The target is a RidA enamine deaminase from Glycomyces: MSELHPTGGYDHVTIVEPGRLAFLAGQCPVDAQERVVGVGDLDAQIERTAANCLAALAAAGARPEDVVRSVVYVVSGESRVVGGAWHRLAEHPELGPAFKAASTVTGVTALGYQDQLIEVDLTAKLPE

The starting binder is a nanobody: EVQLVESGGGLVQPGGSLRLSCAASGRTSSIYAMAWFRQAPGQEREFVAGIYVEFELTLYADSVRGRFTNSRDNSKNTLYLQMNSLRAEDTAVYYCAAGGRSSGGRMTKPETFDYWGQGTLVTVSS

Predicted starting complex, target first:
């Protein structure tokens, strides 16, 4: 690993020992009626997506620190916006530990819900 | 190597305002994050506000959110802290800090930052 660059706060490699994995569906900034919360407001969508991630992790019996892989999708062609969204998630007071493991962030043209700007895909290793 | 120089501290009444400046020089292209920390006598340094430079993403401690605004002049490598509605508990020496990607840490931790200024004193007194 000495040839790899220093990261901004995530592992280059996460090795998972045998056990149960929970693959969460991509979490979107939607309410229980599938309406996007915070149309036109990426920060509001990040906050709602983080809340939905926390709820989904809890339903699986996992905590943010149990996450072993994350992928973040942001509707933007600008690296500044894409990287900023990742850092906001990584600094989130509750969900932040989920982004210590191996992570990918990428800009995309569109996501599945109308006006959706962000989606977060988590995989967790369940505790014994 | 990066040098940081703070300015703008002083004496102000409760409810008043001050604007702190932190001028960065040297290898400023290596700066990934900049932050303000403060230290009152007998206390540890505490995070006040910070910015991820390339992303213009600003974070605030809860105690200052809504009262302080962090901003950066892209052309001059200068970080500003606009402090409004000042209170007695804001009295402290304010330090500017900067760090590169190699820290790997979170912005709220002093250990994240490789470079520190000398500090500028802010006194809020009636």
């Amino acid at each position: 690993m000495s040839e790899l660059h220093p990261t901004g706060g995530y592992d280059h490699v996460t090795i998972v020992e045998p056990g149960r994995l929970a693959f969460l569906a991509g979490q979107c900034p939607v309410d229980a009626q599938e309406r996007v919360v915070g149309v036109g407001d990426l920060d509001a969508q990040i906050e709602r997506t983080a809340a939905n991630c926390l709820a989904a992790l809890a339903a699986a019996g996992a905590r943010p620190e149990d996450v072993v892989r994350s992928v973040v999708y942001v509707v933007s062609g600008e690296s500044r916006v894409v990287g900023g969204a990742w850092h906001r998630l990584a600094e989130h007071p509750e969900l932040g530990p989920a982004f210590k493991a191996a992570s990918t962030v990428t800009g995309v043209t569109a996501l599945g819900y109308q006006d959706q700007l962000i989606e977060v895909d988590l995989t967790a290793k369940l505790p014994e | 190597e990066v040098q940081l120089v703070e300015s703008g501290g002083g004496l102000v009444q409760p409810g008043g305002s001050l604007r702190l400046s932190c001028a960065a020089s040297g290898r400023t292209s290596s700066i990934y994050a900049m932050a303000w920390f403060r230290q009152a006598p007998g206390q540890e340094r505490e995070f006040v506000a910070g910015i991820y430079v390339e992303f213009e993403l600003t974070l605030y401690a809860d105690s200052v959110r809504g009262r302080f605004t962090n901003s950066r002049d892209n052309s001059k490598n200068t970080l500003y802290l606009q402090m409004n509605s000042l209170r007695a508990e804001d009295t402290a020496v304010y330090y500017c800090a900067a760090g590169g990607r190699s820290s790997g840490g979170r912005m709220t931790k002093p250990e994240t930052f490789d470079y520190w200024g000398q500090g500028t004193l802010v006194t809020v007194s009636s």

The site is a helical stretch of the target from R80 to E91, plus nearby loops including P6 to G9. Numbering is sequential along each chain, with no antibody scheme. All structures and effects here are computed, not measured. Each mutant is compared with the template, the best design so far.

## Y32W and R106K

The binder's Y32 touches target G8 and hydrogen-bonds to H87, while its R106 lies against A90 and E91. Do Y32W and R106K increase binding, decrease it or leave it unchanged?

Prediction: Greatly decreased. No reliable pose emerges. Both changes keep the general chemistry, so precise shape or hydrogen-bond geometry may matter.

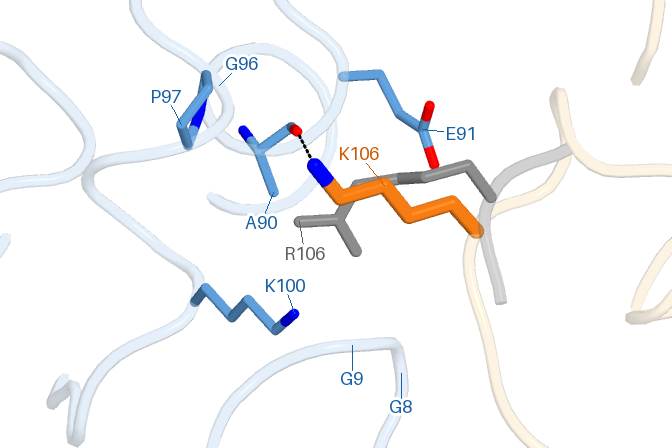
R106K near target A90, E91 and K100, with the old side chain gray, the new one orange and the target blue. These views use one predicted model apiece and draw its polar contacts as dashes; the text goes by what most predictions agree on, which may be fewer bonds.

## E54D and F55N

Binder E54 grazes target R80, and F55 covers R80, G83, G84 and H87. Do E54D and F55N help or harm binding?

Prediction: They harm it badly, leaving the placement uncertain. Polar asparagine may cover the exposed glycine surface poorly.

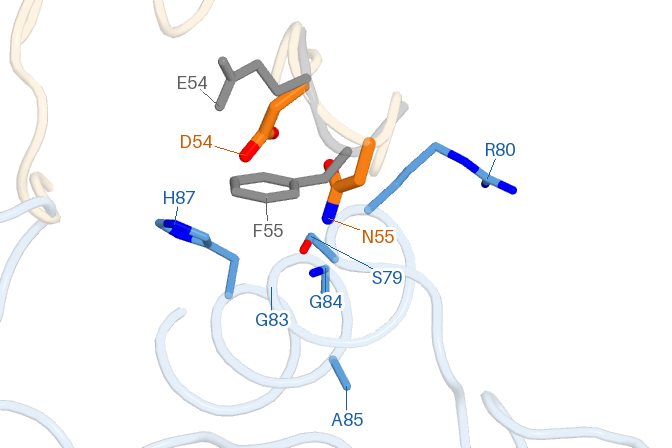
E54D and F55N overlaid on the template pose, near target R80, G84 and H87.

## Y52R and L57F

Binder Y52 rests on target H87 and hydrogen-bonds to E91, while L57 contacts H87 and R88. What is the verdict on Y52R with L57F?

Prediction: Strongly unfavourable. There is no convincing pose, perhaps because flexible arginine cannot reproduce the tyrosine's fit.

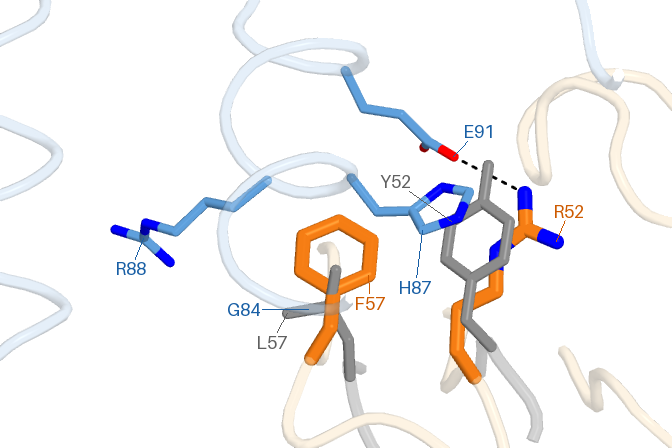
Y52R and L57F beside target H87, R88 and E91.

## Y52E and E54I

Could Y52E and E54I, replacing the binder's tyrosine at target H87 and E91 and its light touch on R80, tighten the hold?

Prediction: No, a far looser hold, with no dependable pose. A glutamate at 52 would plausibly repel target E91.

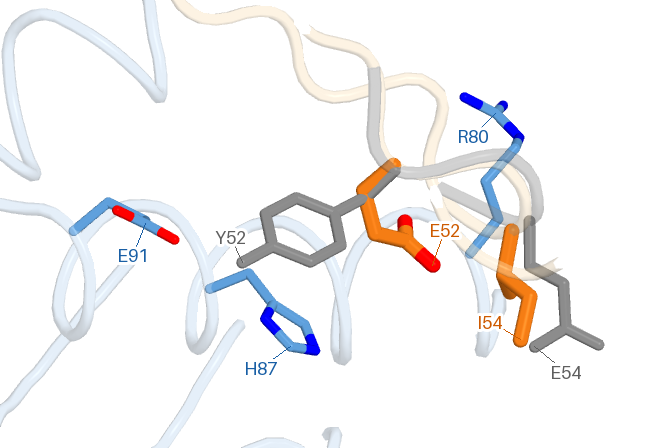
Y52E and E54I overlaid on the template pose, near target R80, H87 and E91.

## E56T and G104R

Binder E56 only brushes target R80, and G104 skims G9 and K100. Should E56T and G104R help engagement?

Prediction: No, they should hinder it severely. The pose becomes uncertain, which such faint contacts do not explain. Losing glycine might distort the binder's CDR3 loop.

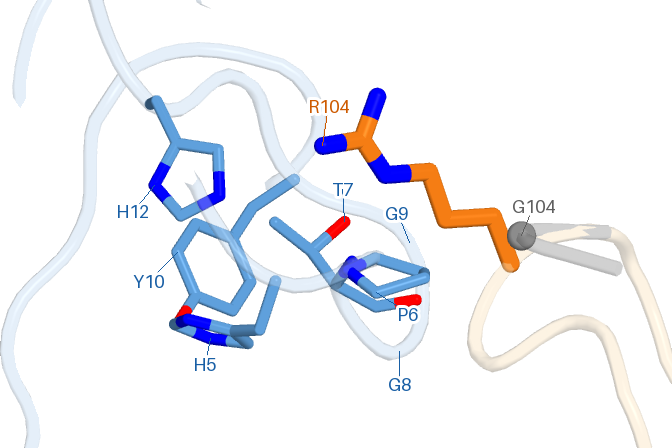
G104R overlaid on the template pose, near target H5 through Y10.

## Y52K and F55H

Binder Y52 and F55 both lean on target H87. How do Y52K and F55H affect binding?

Prediction: It decreases sharply, and no credible pose remains. Lysine could complement target E91, but charge may be a poor substitute for tyrosine's packing.

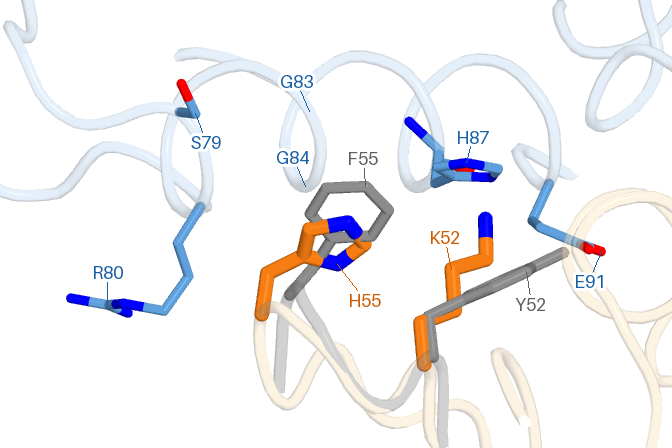
Y52K and F55H overlaid on the template pose, near target G84, H87 and E91.

## F55Y and L57F

Binder F55 spans target R80 to H87, and L57 meets H87 and R88. Do F55Y and L57F help or harm?

Prediction: They help, and this mutant becomes the template. Y55 keeps the old contacts, while F57 extends to target G84 and E91, probably covering the helix better. Binder E56 also gains a salt bridge to R80, and R101 a backbone hydrogen bond to G8. The earlier Y52R/L57F loss now points toward Y52R.

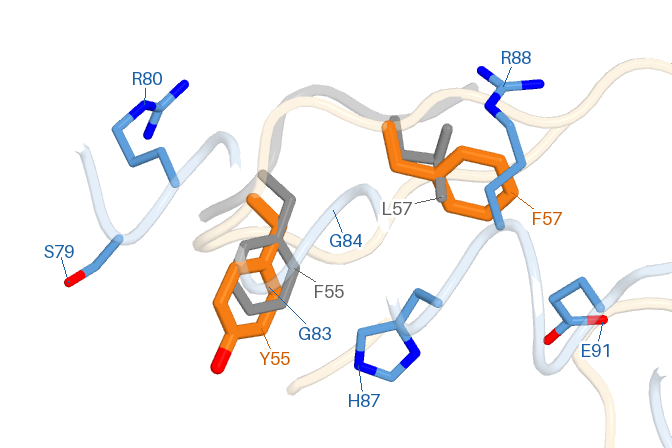
F55Y and L57F along target R80, G84, H87, R88 and E91.

## E54D and E56D

Binder E54 barely reaches target R80. E56 pairs with R80 but also sits near the negative E78. What verdict do E54D and E56D earn?

Prediction: Favourable; binding goes up, and both join the template. D54 stays peripheral. The shorter D56 keeps its R80 contacts and is no longer close to E78, which likely eases repulsion. With E54D tolerated here, F55N looks the likelier culprit in their earlier pairing.

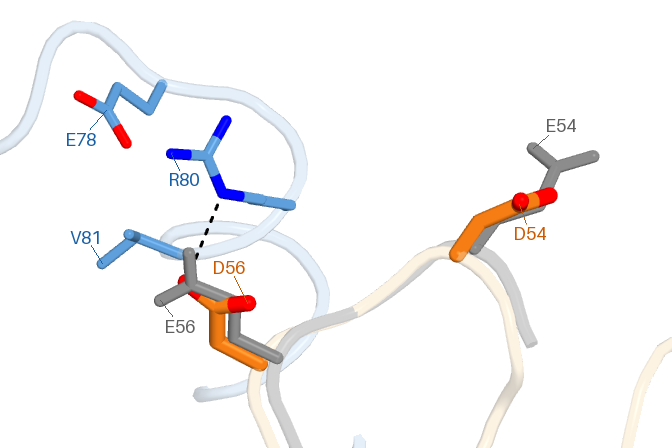
E54D and E56D near target E78, R80 and V81.

## Y32E and Y52F

Binder Y32 hydrogen-bonds to target H87, and Y52 to E91. Could Y32E and Y52F give a tighter hold?

Prediction: No, a much looser one. E32 finds no lasting contact. F52 still packs against H87 and E91 but lacks the hydroxyl to bond with E91. Either loss could be responsible.

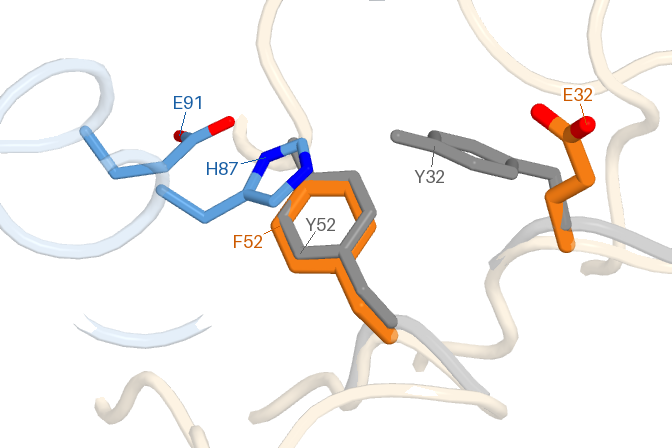
Y32E and Y52F beside target H87 and E91.

## Y32H and F57I

Binder Y32 bonds to target H87, and F57 covers G84, H87, R88 and E91. Would you expect Y32H and F57I to aid engagement?

Prediction: No, they should hinder it greatly. The binder has no clear placement, possibly because smaller side chains leave gaps around H87.

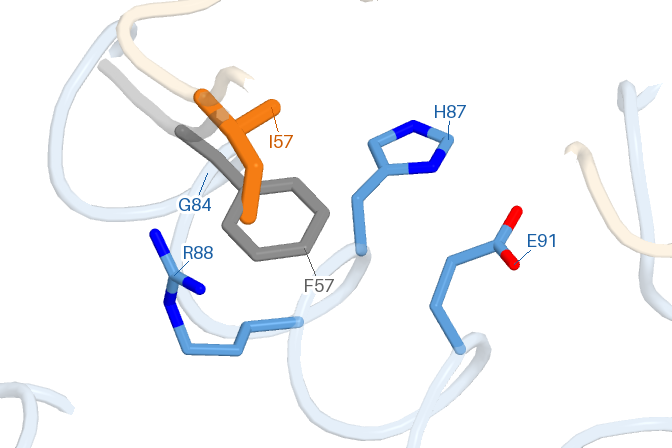
F57I near target G84, H87, R88 and E91.

## F57N and T108H

Binder F57 lies broadly across the target helix, while T108 just reaches E91. Does binding rise, fall or stay level with F57N and T108H?

Prediction: It falls steeply. N57 touches only target G84, and H108 remains marginal. Binder R106 gains contact with G9 but loses the salt bridge it has formed with E91. The missing ring is a likely cause.

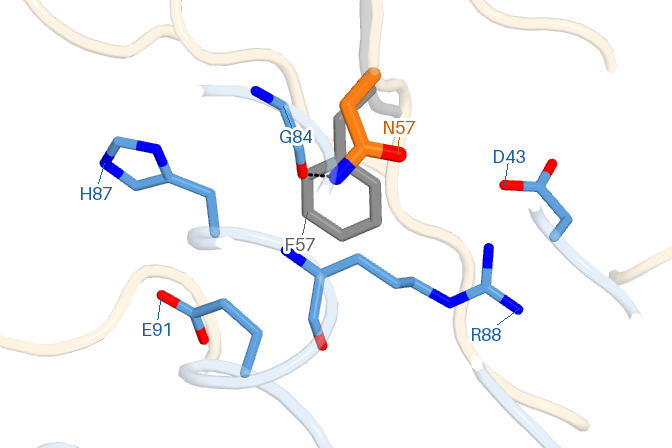
F57N near target G84, H87, R88 and E91.

## Y52R and D54G

Binder Y52 contacts target H87 and E91, and D54 grazes R80. Plainly, do Y52R and D54G help or harm?

Prediction: They harm, though less severely than the earlier losses. R52 hydrogen-bonds to H87 and forms a salt bridge with E91, while G54 stays at the edge. Those contacts look good and do not explain the drop; the ring may simply fit better.

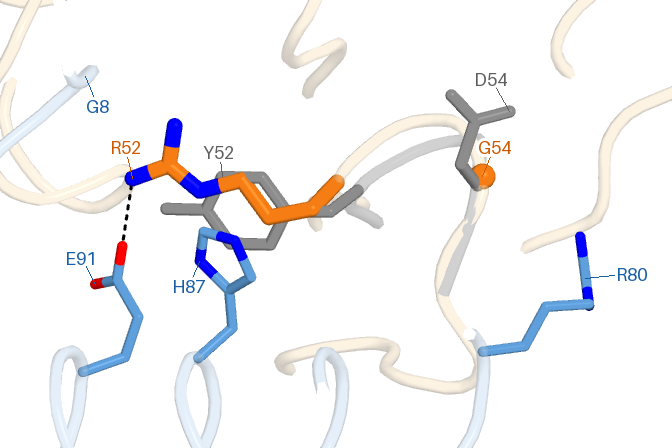
Y52R and D54G near target R80, H87 and E91.

## S102E and R106F

Binder S102 skims target G8 and G9, while R106 grips E91 through both charge and a backbone hydrogen bond. What is the verdict on S102E with R106F?

Prediction: Very unfavourable, with no trustworthy pose. Phenylalanine can make neither polar interaction, which may account for it.

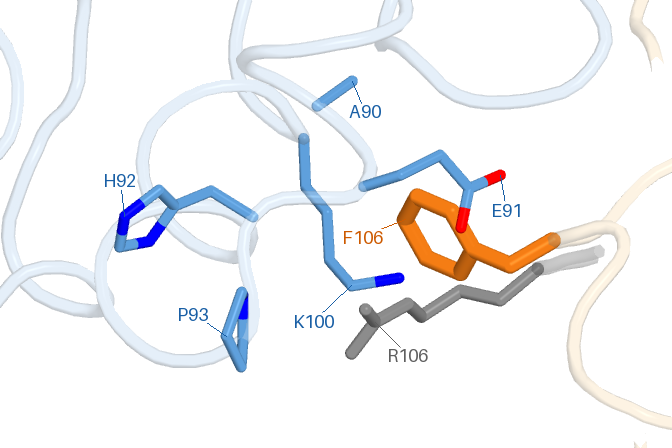
R106F overlaid on the template pose, near target A90, E91 and K100.

## Y52F and F57I

Binder Y52 and F57 both contact target H87 and E91. Could Y52F and F57I tighten the hold?

Prediction: No, it loosens greatly, and the pose is unresolved. Both positions stay hydrophobic, suggesting that the hydroxyl, the flat ring or both matter.

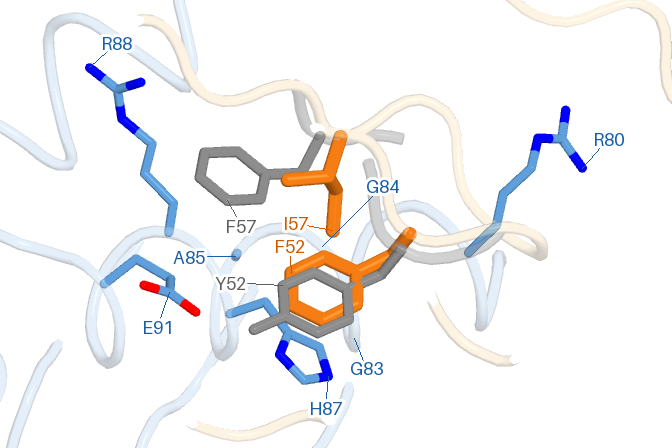
Y52F and F57I overlaid on the template pose, near target H87, R88 and E91.

## Y52S and F57D

Should Y52S and F57D, replacing those same binder rings over target H87 and E91, help engagement?

Prediction: No, they should impair it heavily. No reliable pose appears. Serine is probably too short to reach E91, and aspartate may repel it.

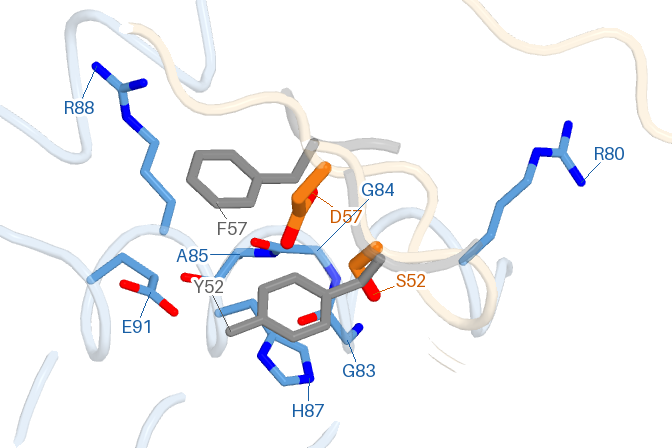
Y52S and F57D overlaid on the template pose, near target H87, R88 and E91.

## Y55T and T108R

Binder Y55 covers target R80, G83, G84 and H87, while T108 hardly meets E91. Do Y55T and T108R increase or decrease binding, or neither?

Prediction: Increased, and both are kept. T55 gives up R80 but holds the glycines and adds a hydrogen bond to H87. R108 forms a salt bridge with E91 and bonds to its backbone. These gains seem to outweigh lost contacts of binder D56 with R80 and F57 with G84, though neither change can be credited alone.

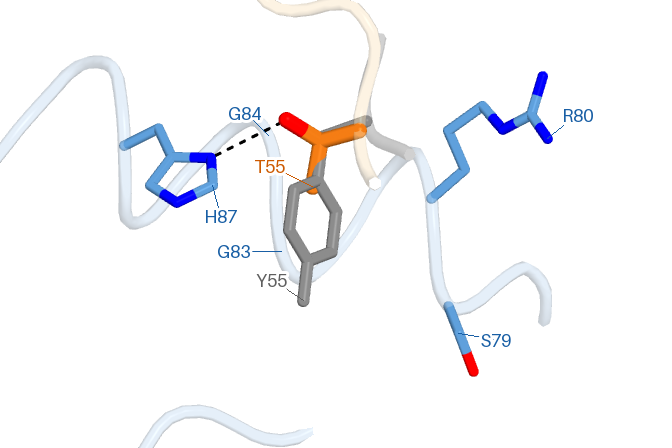
Y55T beside target R80, G83, G84 and H87.

## What this target wants

The best design carries E54D, F55T, E56D, L57F and T108R: EVQLVESGGGLVQPGGSLRLSCAASGRTSSIYAMAWFRQAPGQEREFVAGIYVDTDFTLYADSVRGRFTNSRDNSKNTLYLQMNSLRAEDTAVYYCAAGGRSSGGRMRKPETFDYWGQGTLVTVSS

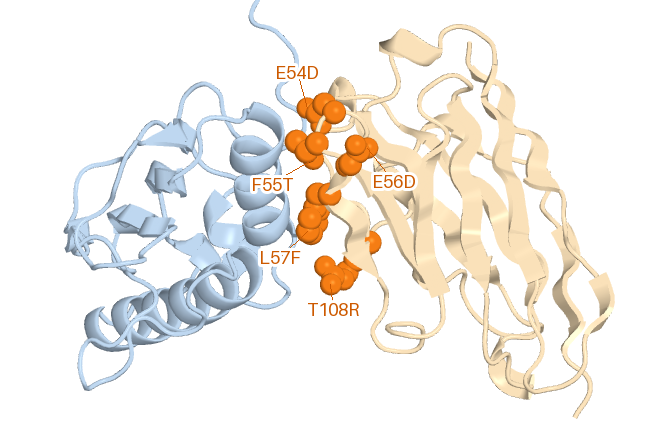
The final complex, target pale blue and binder pale orange, with changed side chains as orange spheres.

It is predicted to bind far better than the start, with moderate confidence in the interface. Every mutant combines changes, so lessons about single positions are inferences.

The predictions favour surrounding target H87 and E91 with both packing and hydrogen bonds. That means tyrosines at binder 32 and 52, and phenylalanine at 57. Position 55 needs to sit against target G83 and G84, but need not be aromatic: threonine serves, whereas mutants with asparagine or histidine fare poorly.

Around that core, the predictions favour a short acid at binder 56 for target R80, and arginine at 108 for E91. Arginine at 106 bonds to the target backbone at G9, A90 and F99, while binder R101 and S102 cover the loop around P6.

They disfavour replacing either tyrosine or R106, even conservatively, shrinking F57, and placing acids next to target E91.